# Side-chain swaps in a minibinder against a cupin domain-containing protein

An isoleucine on a proline-flanked stretch of loop formed the hydrophobic centre of the site on the target, a cupin domain-containing protein from a Vulcanimicrobiota bacterium. All structures and effects on binding described here were computed, and none was measured experimentally.

Target sequence: MQRRVIHARGEGWEGVEPEGYRPGAAVGIARHTIVGGWKPEPGSPGPQLELRFFELDPGAASRLERHEHEHYVIVGRGVGHAVVGERVEEVAAGDVIYVAPLELHQFINRGEERFGFYCIVTAARDGAQIPEKEEIERLLASPVAPFIRPDAVPPPLRRGT

Starting binder, 63 residues: MKTIIELFNEAYKKLEKSGSGTTIYMINPYSKDMSVEVWDSDGDLIETFDAKTVRERLEEILQ

In the starting model, that isoleucine, target Ile130, was surrounded by binder Ile5, Phe8, Met26 and Pro29. The site also included target Arg22, Glu132, a helix bearing Lys133 and Ile136, and a proline-rich loop running from Pro150 to Pro156. Each mutant was compared with the running best, initially the starting binder.

## Mutant 1: p.Tyr25Leu

Introduced into the starting binder, p.Tyr25Leu produced a large loss in predicted binding. Tyr25, on the binder's first strand, had rested against target Pro156, whereas the leucine mutant could not be placed reliably. Aromatic rings stack well on proline, and leucine may have fitted that surface poorly. Tyrosine was retained.

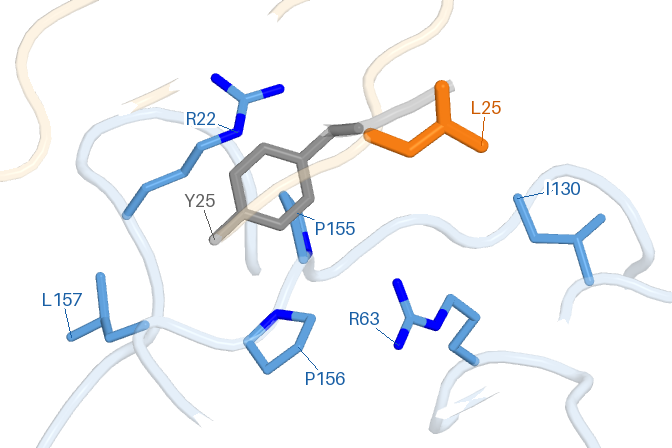
The p.Tyr25Leu swap laid onto the earlier design's pose, with the old side chain gray, the new one orange, and target residues including Arg63, Pro155 and Pro156 blue. Each close-up shows one of several predicted models, with close polar atoms joined by dashes; the discussion ignores those that don't recur across predictions.

## Mutant 2: p.Tyr30Ile

In a word, the prediction for p.Tyr30Ile was worse. Tyr30, in a binder loop, had hydrogen-bonded to the backbone of target Pro131 and contacted Pro131, Lys133, Ile136 and Pro150. Isoleucine kept only Ile136 and Pro150. A new backbone hydrogen bond with target Asp151 and packing of binder Glu6 against target Glu132 apparently did not compensate, and the swap was discarded.

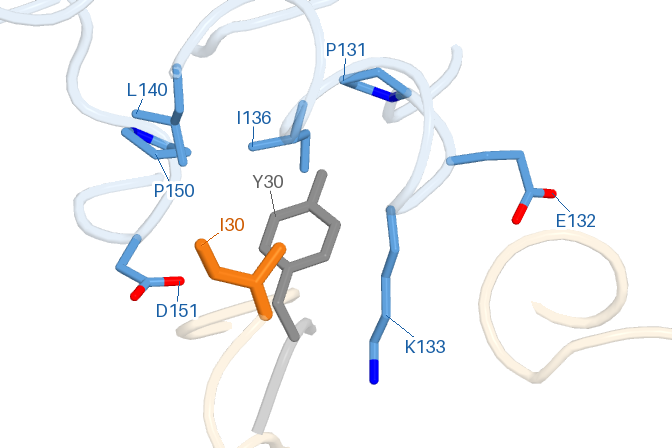
The p.Tyr30Ile swap beside target Pro131, Ile136, Pro150 and Asp151.

## Mutant 3: p.Ile27Val

When p.Ile27Val was made, modelled recognition of the target continued essentially unaltered. Neither side chain at this first-strand position held a persistent target contact, which may explain why removing one carbon mattered little. Binder Tyr25 gained a contact with target Pro154 without evident benefit, and Ile27 stayed.

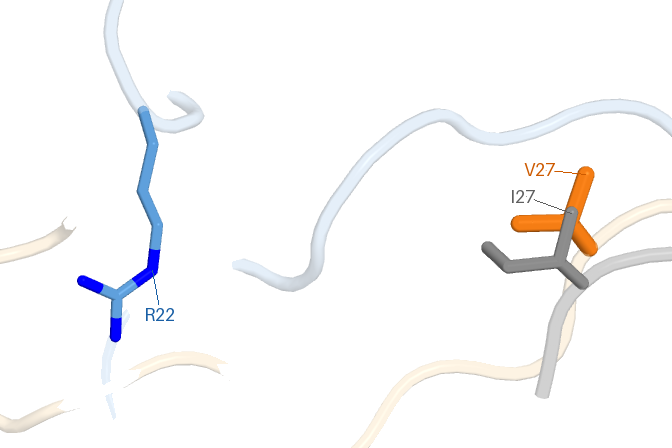
The p.Ile27Val swap, shown with target Arg22.

## Mutant 4: p.Phe8Tyr

The p.Phe8Tyr mutant was kept, being predicted to bind better. Both rings lay against target Ile130 from the binder's first helix. Tyrosine thus preserved the hydrophobic contact while adding a hydroxyl, which may have suited the polar surroundings near target Arg63, although the contacts in this model did not explain the gain.

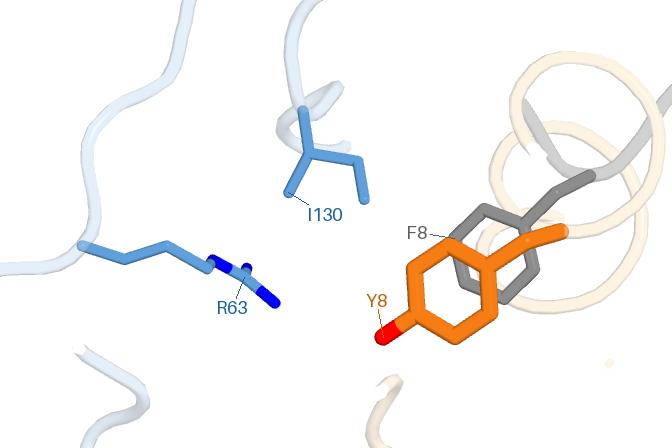
The p.Phe8Tyr swap with target Arg63 and Ile130.

## Mutant 5: p.Tyr30Leu

Placed in the running best, p.Tyr30Leu lowered computed binding and was not kept. Leucine touched only target Ile136, giving up the hydrogen bond to Pro131 and the packing against Pro131, Lys133 and Pro150. As with isoleucine, hydrophobicity seemed an incomplete substitute for the reach and polar tip of tyrosine.

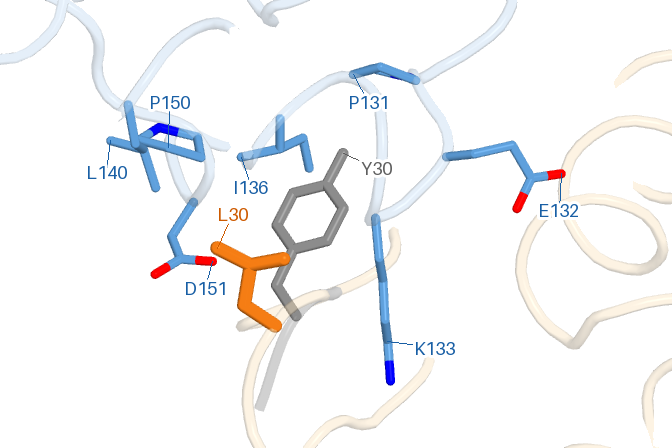
The p.Tyr30Leu swap among target Pro131, Lys133, Ile136 and Pro150.

## Mutant 6: p.Tyr30Asp

The computed verdict on p.Tyr30Asp was far worse. The model no longer settled on a credible complex, so Tyr30 remained. A short, charged side chain probably could not span the surface between target Pro131, Ile136 and Pro150, and would be costly to strip of water against those nonpolar residues.

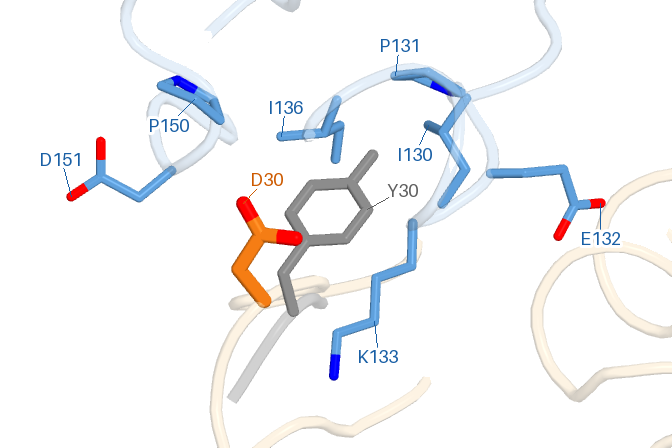
The p.Tyr30Asp swap with target Pro131, Lys133, Ile136 and Asp151.

## Mutant 7: p.Glu6Trp

Once p.Glu6Trp was made, predicted recognition of the target improved, and this mutant became the running best. Glu6, in the binder's first helix, had placed its negative charge close to that of target Glu132. Tryptophan only grazed Glu132, so relief of repulsion was a likelier explanation than new packing by the large ring.

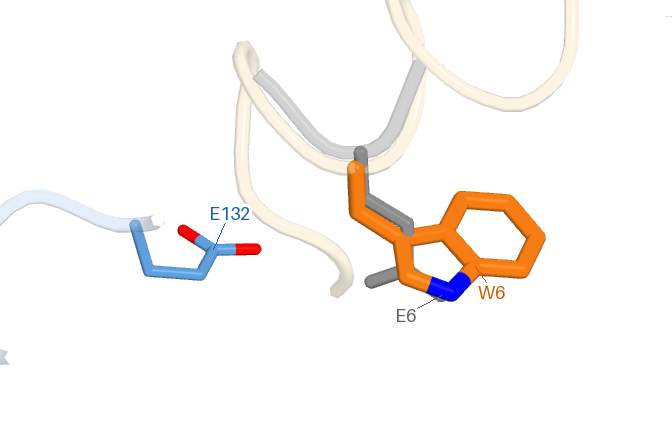
The p.Glu6Trp swap beside target Glu132.

## Mutant 8: p.Trp6Tyr

The p.Trp6Tyr mutant offered neither a clear gain nor a clear loss in predicted binding. Tyr6 formed a backbone hydrogen bond with target Glu132, while a hydrogen bond present in the running best, between binder Tyr8 and target Arg63, disappeared. The tie was consistent with either uncharged ring avoiding the repulsion. Trp6 was retained.

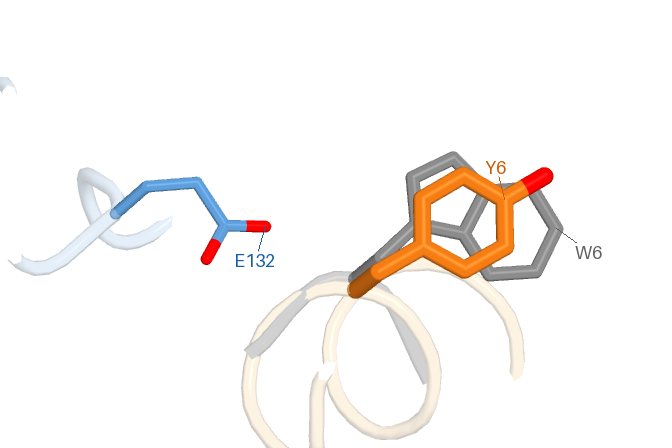
The p.Trp6Tyr swap beside target Glu132.

## Mutant 9: p.Tyr25Ile

Introduced into the running best, p.Tyr25Ile produced no net change in modelled binding, and the mutant was set aside. Tyrosine had covered target Pro155 and Pro156, whereas isoleucine leaned on Pro154. A ring was therefore apparently dispensable. The contrast with leucine might reflect side-chain branching or the intervening swaps at binder positions 6 and 8.

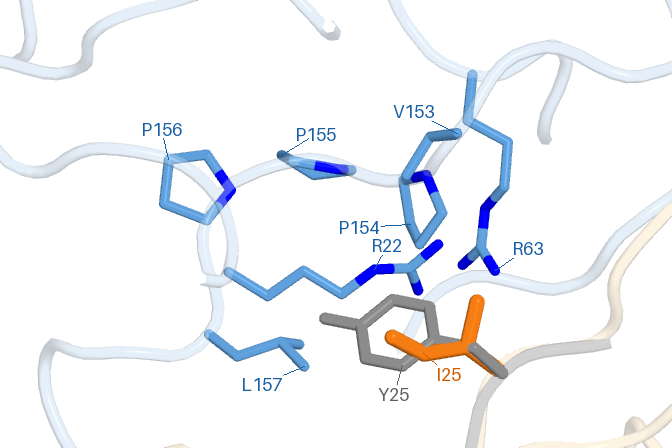
The p.Tyr25Ile swap along target Pro154, Pro155 and Pro156.

## Mutant 10: p.Tyr12Lys, p.Tyr25Ile and p.Met26Ala

Taken together, p.Tyr12Lys, p.Tyr25Ile and p.Met26Ala were, in a word, better for predicted binding, and all three were carried forward. In the binder's first helix, Tyr12 had lain against target Gly127, whereas lysine only brushed Ala128. Ile25 contacted target Pro154 and Pro156, where tyrosine had met Pro155 and Pro156.

Ala26 gave up methionine's packing against target Ile130 and made a backbone hydrogen bond with target Arg63, which lost its bond to binder Tyr8. Smaller side chains may have let the strand settle differently, but no single swap could be credited.

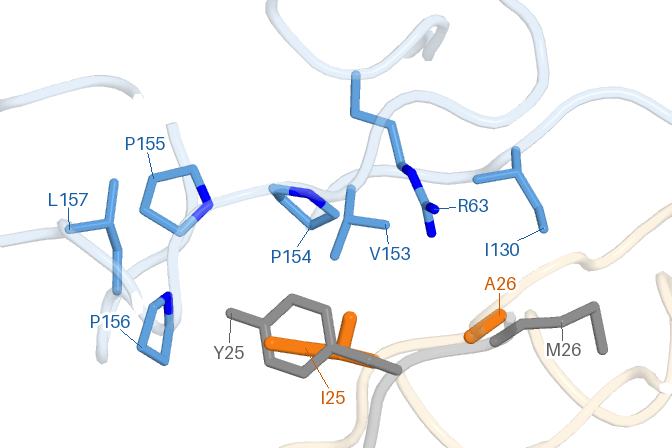
The p.Tyr25Ile and p.Met26Ala swaps with target Arg63, Ile130, Pro154 and Pro156.

## Mutant 11: p.Ile5Lys, p.Trp6Glu and p.Tyr30Asp

With p.Ile5Lys, p.Trp6Glu and p.Tyr30Asp in place, computed recognition deteriorated sharply, and the set was rejected. No dependable binding mode emerged. Binder Ile5 had packed against target Ile130 and Glu132, Trp6 had made a backbone hydrogen bond with Glu132, and Tyr30 had held its usual contacts. Each swap introduced a charge, and Glu6 and Asp30 had already compared poorly, so the effect of Lys5 remained unknown.

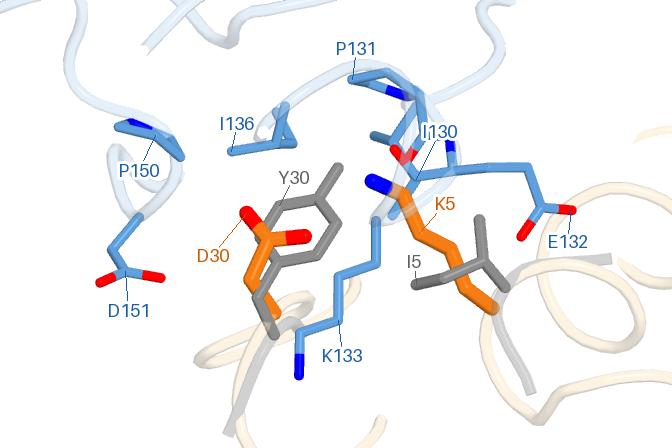
The p.Tyr30Asp and p.Ile5Lys swaps laid onto the earlier design's pose, with target Ile130, Pro131, Glu132 and Ile136.

## Mutant 12: p.Thr3Arg, p.Lys13Gln and p.Ile25Phe

The mutant combining p.Thr3Arg, p.Lys13Gln and p.Ile25Phe was dropped, with far weaker predicted binding. Arg3 replaced threonine's hydrogen bond and packing at target Glu132 with a salt bridge. Lys13 had scarcely reached target Gln129, whereas glutamine touched Gly127 and hydrogen-bonded to its backbone. Phe25 added target Arg63, Val153 and Pro155 to isoleucine's partners.

Binder Tyr30, however, lost its contact with target Lys133. The seemingly richer interface did not explain so large a decline, and the swaps' contributions could not be separated.

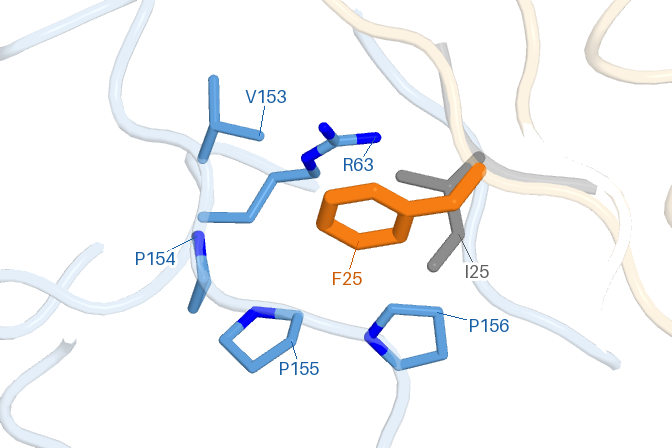
The p.Ile25Phe swap with target Arg63 and Val153 through Pro156.

## Mutant 13: p.Thr3His

In the running best, p.Thr3His caused a large loss in expected binding and was discarded. Histidine, near the binder's N terminus, lay against target Lys133 instead of bonding to Glu132. Binder Trp6 lost its backbone bond with Glu132, and Tyr30 again lost Lys133.

Binder Pro29 gained a contact with target Asp151, and binder Asp44 a salt bridge with target Arg158, evidently without making up the difference. The compact threonine may have helped to seat its neighbours.

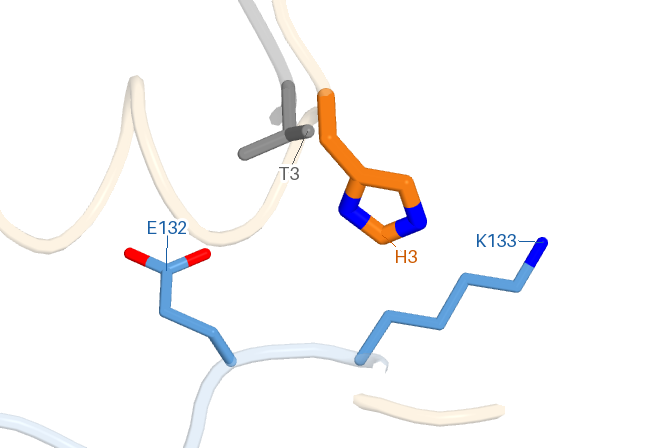
The p.Thr3His swap with target Glu132 and Lys133.

## Mutant 14: p.Tyr8Ile

Put briefly, the prediction for p.Tyr8Ile was much worse, and Tyr8 stayed. Isoleucine still contacted target Ile130, but binder Lys12 now sat near the similarly charged target Arg63. That repulsion, the loss of the broad ring and the modest helix propensity of a β-branched residue could each have contributed.

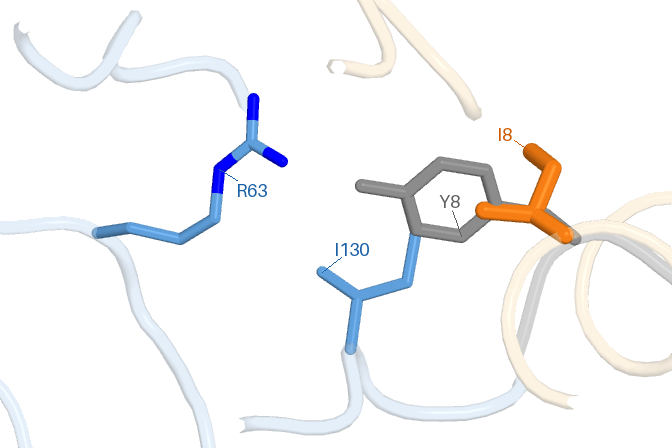
The p.Tyr8Ile swap with target Arg63 and Ile130.

## Mutant 15: p.Ser41Glu

When p.Ser41Glu was made, modelled recognition fell steeply, so serine was retained. Ser41, in a binder loop, had only skimmed target Arg158. Glutamate made a backbone hydrogen bond with that arginine but no salt bridge, and binder Ile25 lost target Pro156. Disturbed packing along the prolines was one possible cause.

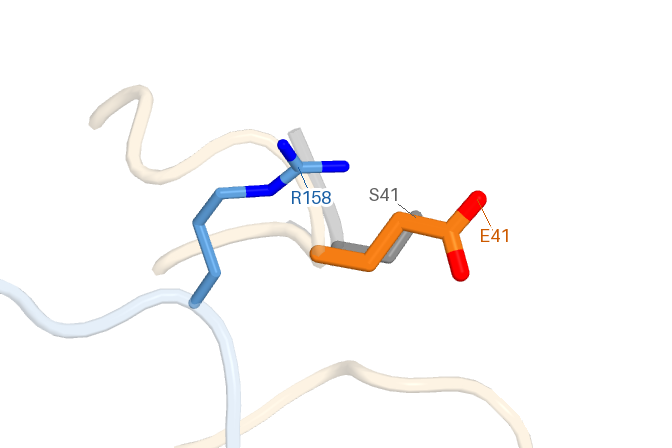
The p.Ser41Glu swap beside target Arg158.

## Mutant 16: p.Ile5Val, p.Ala26Ile and p.Tyr30Ile

The mutant carrying p.Ile5Val, p.Ala26Ile and p.Tyr30Ile was dropped, its computed binding being far poorer. Its position on the target was uncertain. The swaps shortened a side chain touching target Ile130, added bulk where the binder backbone met target Arg63, and removed the tyrosine bonded to target Pro131. Only the last had been tested alone, unfavorably, so the others' share was unresolved.

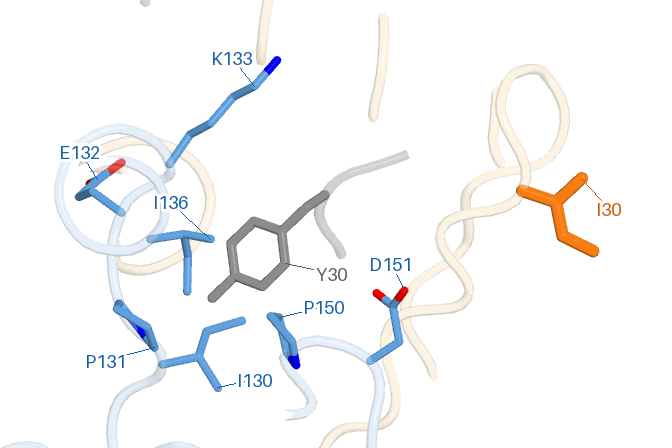
The p.Tyr30Ile swap laid onto the earlier design's pose, with target Pro131, Lys133, Ile136 and Pro150.

## Mutant 17: p.Asn9Phe

Introduced into the running best, p.Asn9Phe produced a large loss in predicted binding and was rejected. Asn9, in the binder's first helix, had rested against target Gln129 and hydrogen-bonded to the backbone of Ile130. With phenylalanine, no convincing complex was obtained. Its ring could not supply that bond and may also have crowded the target loop.

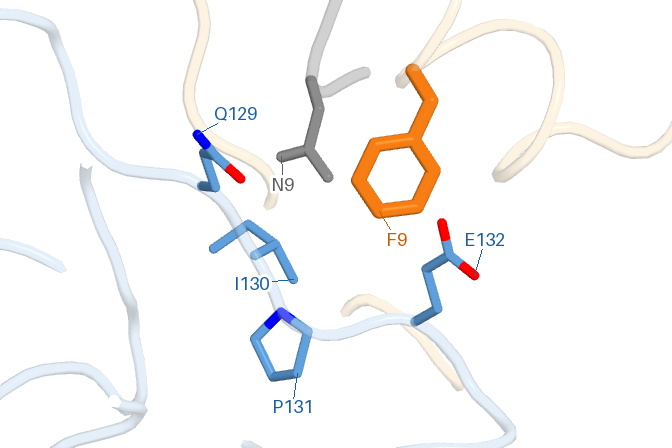
The p.Asn9Phe swap with target Gln129, Ile130, Pro131 and Glu132.

## The overall best design and the preferences of the site

Mutant 10 was the overall best, with far better predicted binding than the start and a confidently modelled interface. It carried p.Glu6Trp, p.Phe8Tyr, p.Tyr12Lys, p.Tyr25Ile and p.Met26Ala.

Final sequence: MKTIIWLYNEAKKKLEKSGSGTTIIAINPYSKDMSVEVWDSDGDLIETFDAKTVRERLEEILQ

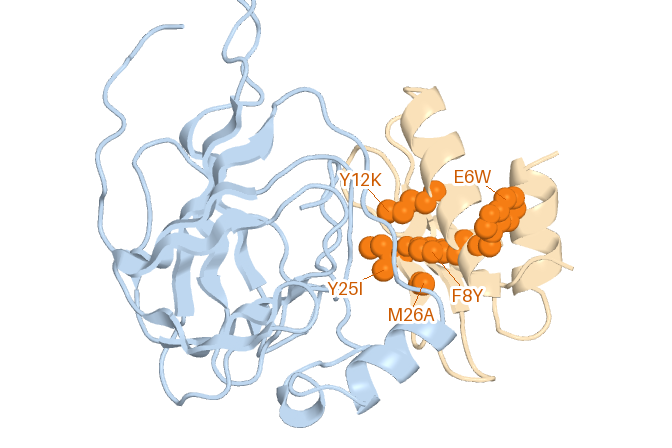
The whole final complex, with the target pale blue, the binder pale orange, and side chains that differ from the start as orange spheres.

The predictions favored a binder that enclosed target Ile130 while hydrogen-bonding to the loop that carries it. Binder Ile5, Tyr8 and Pro29 supplied the packing, with tyrosine preferred at position 8 over phenylalanine and isoleucine. The small polar side chains of Thr3 and Asn9 bonded to target Glu132 and the Ile130 backbone, respectively. Binder Tyr30 combined a bond to the target Pro131 backbone with broad packing that no tested replacement matched.

Facing target Glu132, binder position 6 was best uncharged, with tryptophan and tyrosine about equal. Position 25 accepted tyrosine or isoleucine against the target's prolines, while Lys12 and Ala26 were supported only in combination with Ile25. The salt bridge between binder Glu37 and target Arg22 persisted but went untested.

The predictions disfavored acidic residues at binder positions 6, 30 and 41, bulky replacements at 3 and 9, aliphatic replacements at 8 and 30, and leucine at 25 in the starting binder. New contacts brought no predicted advantage when those of Thr3 and Tyr30 were disturbed.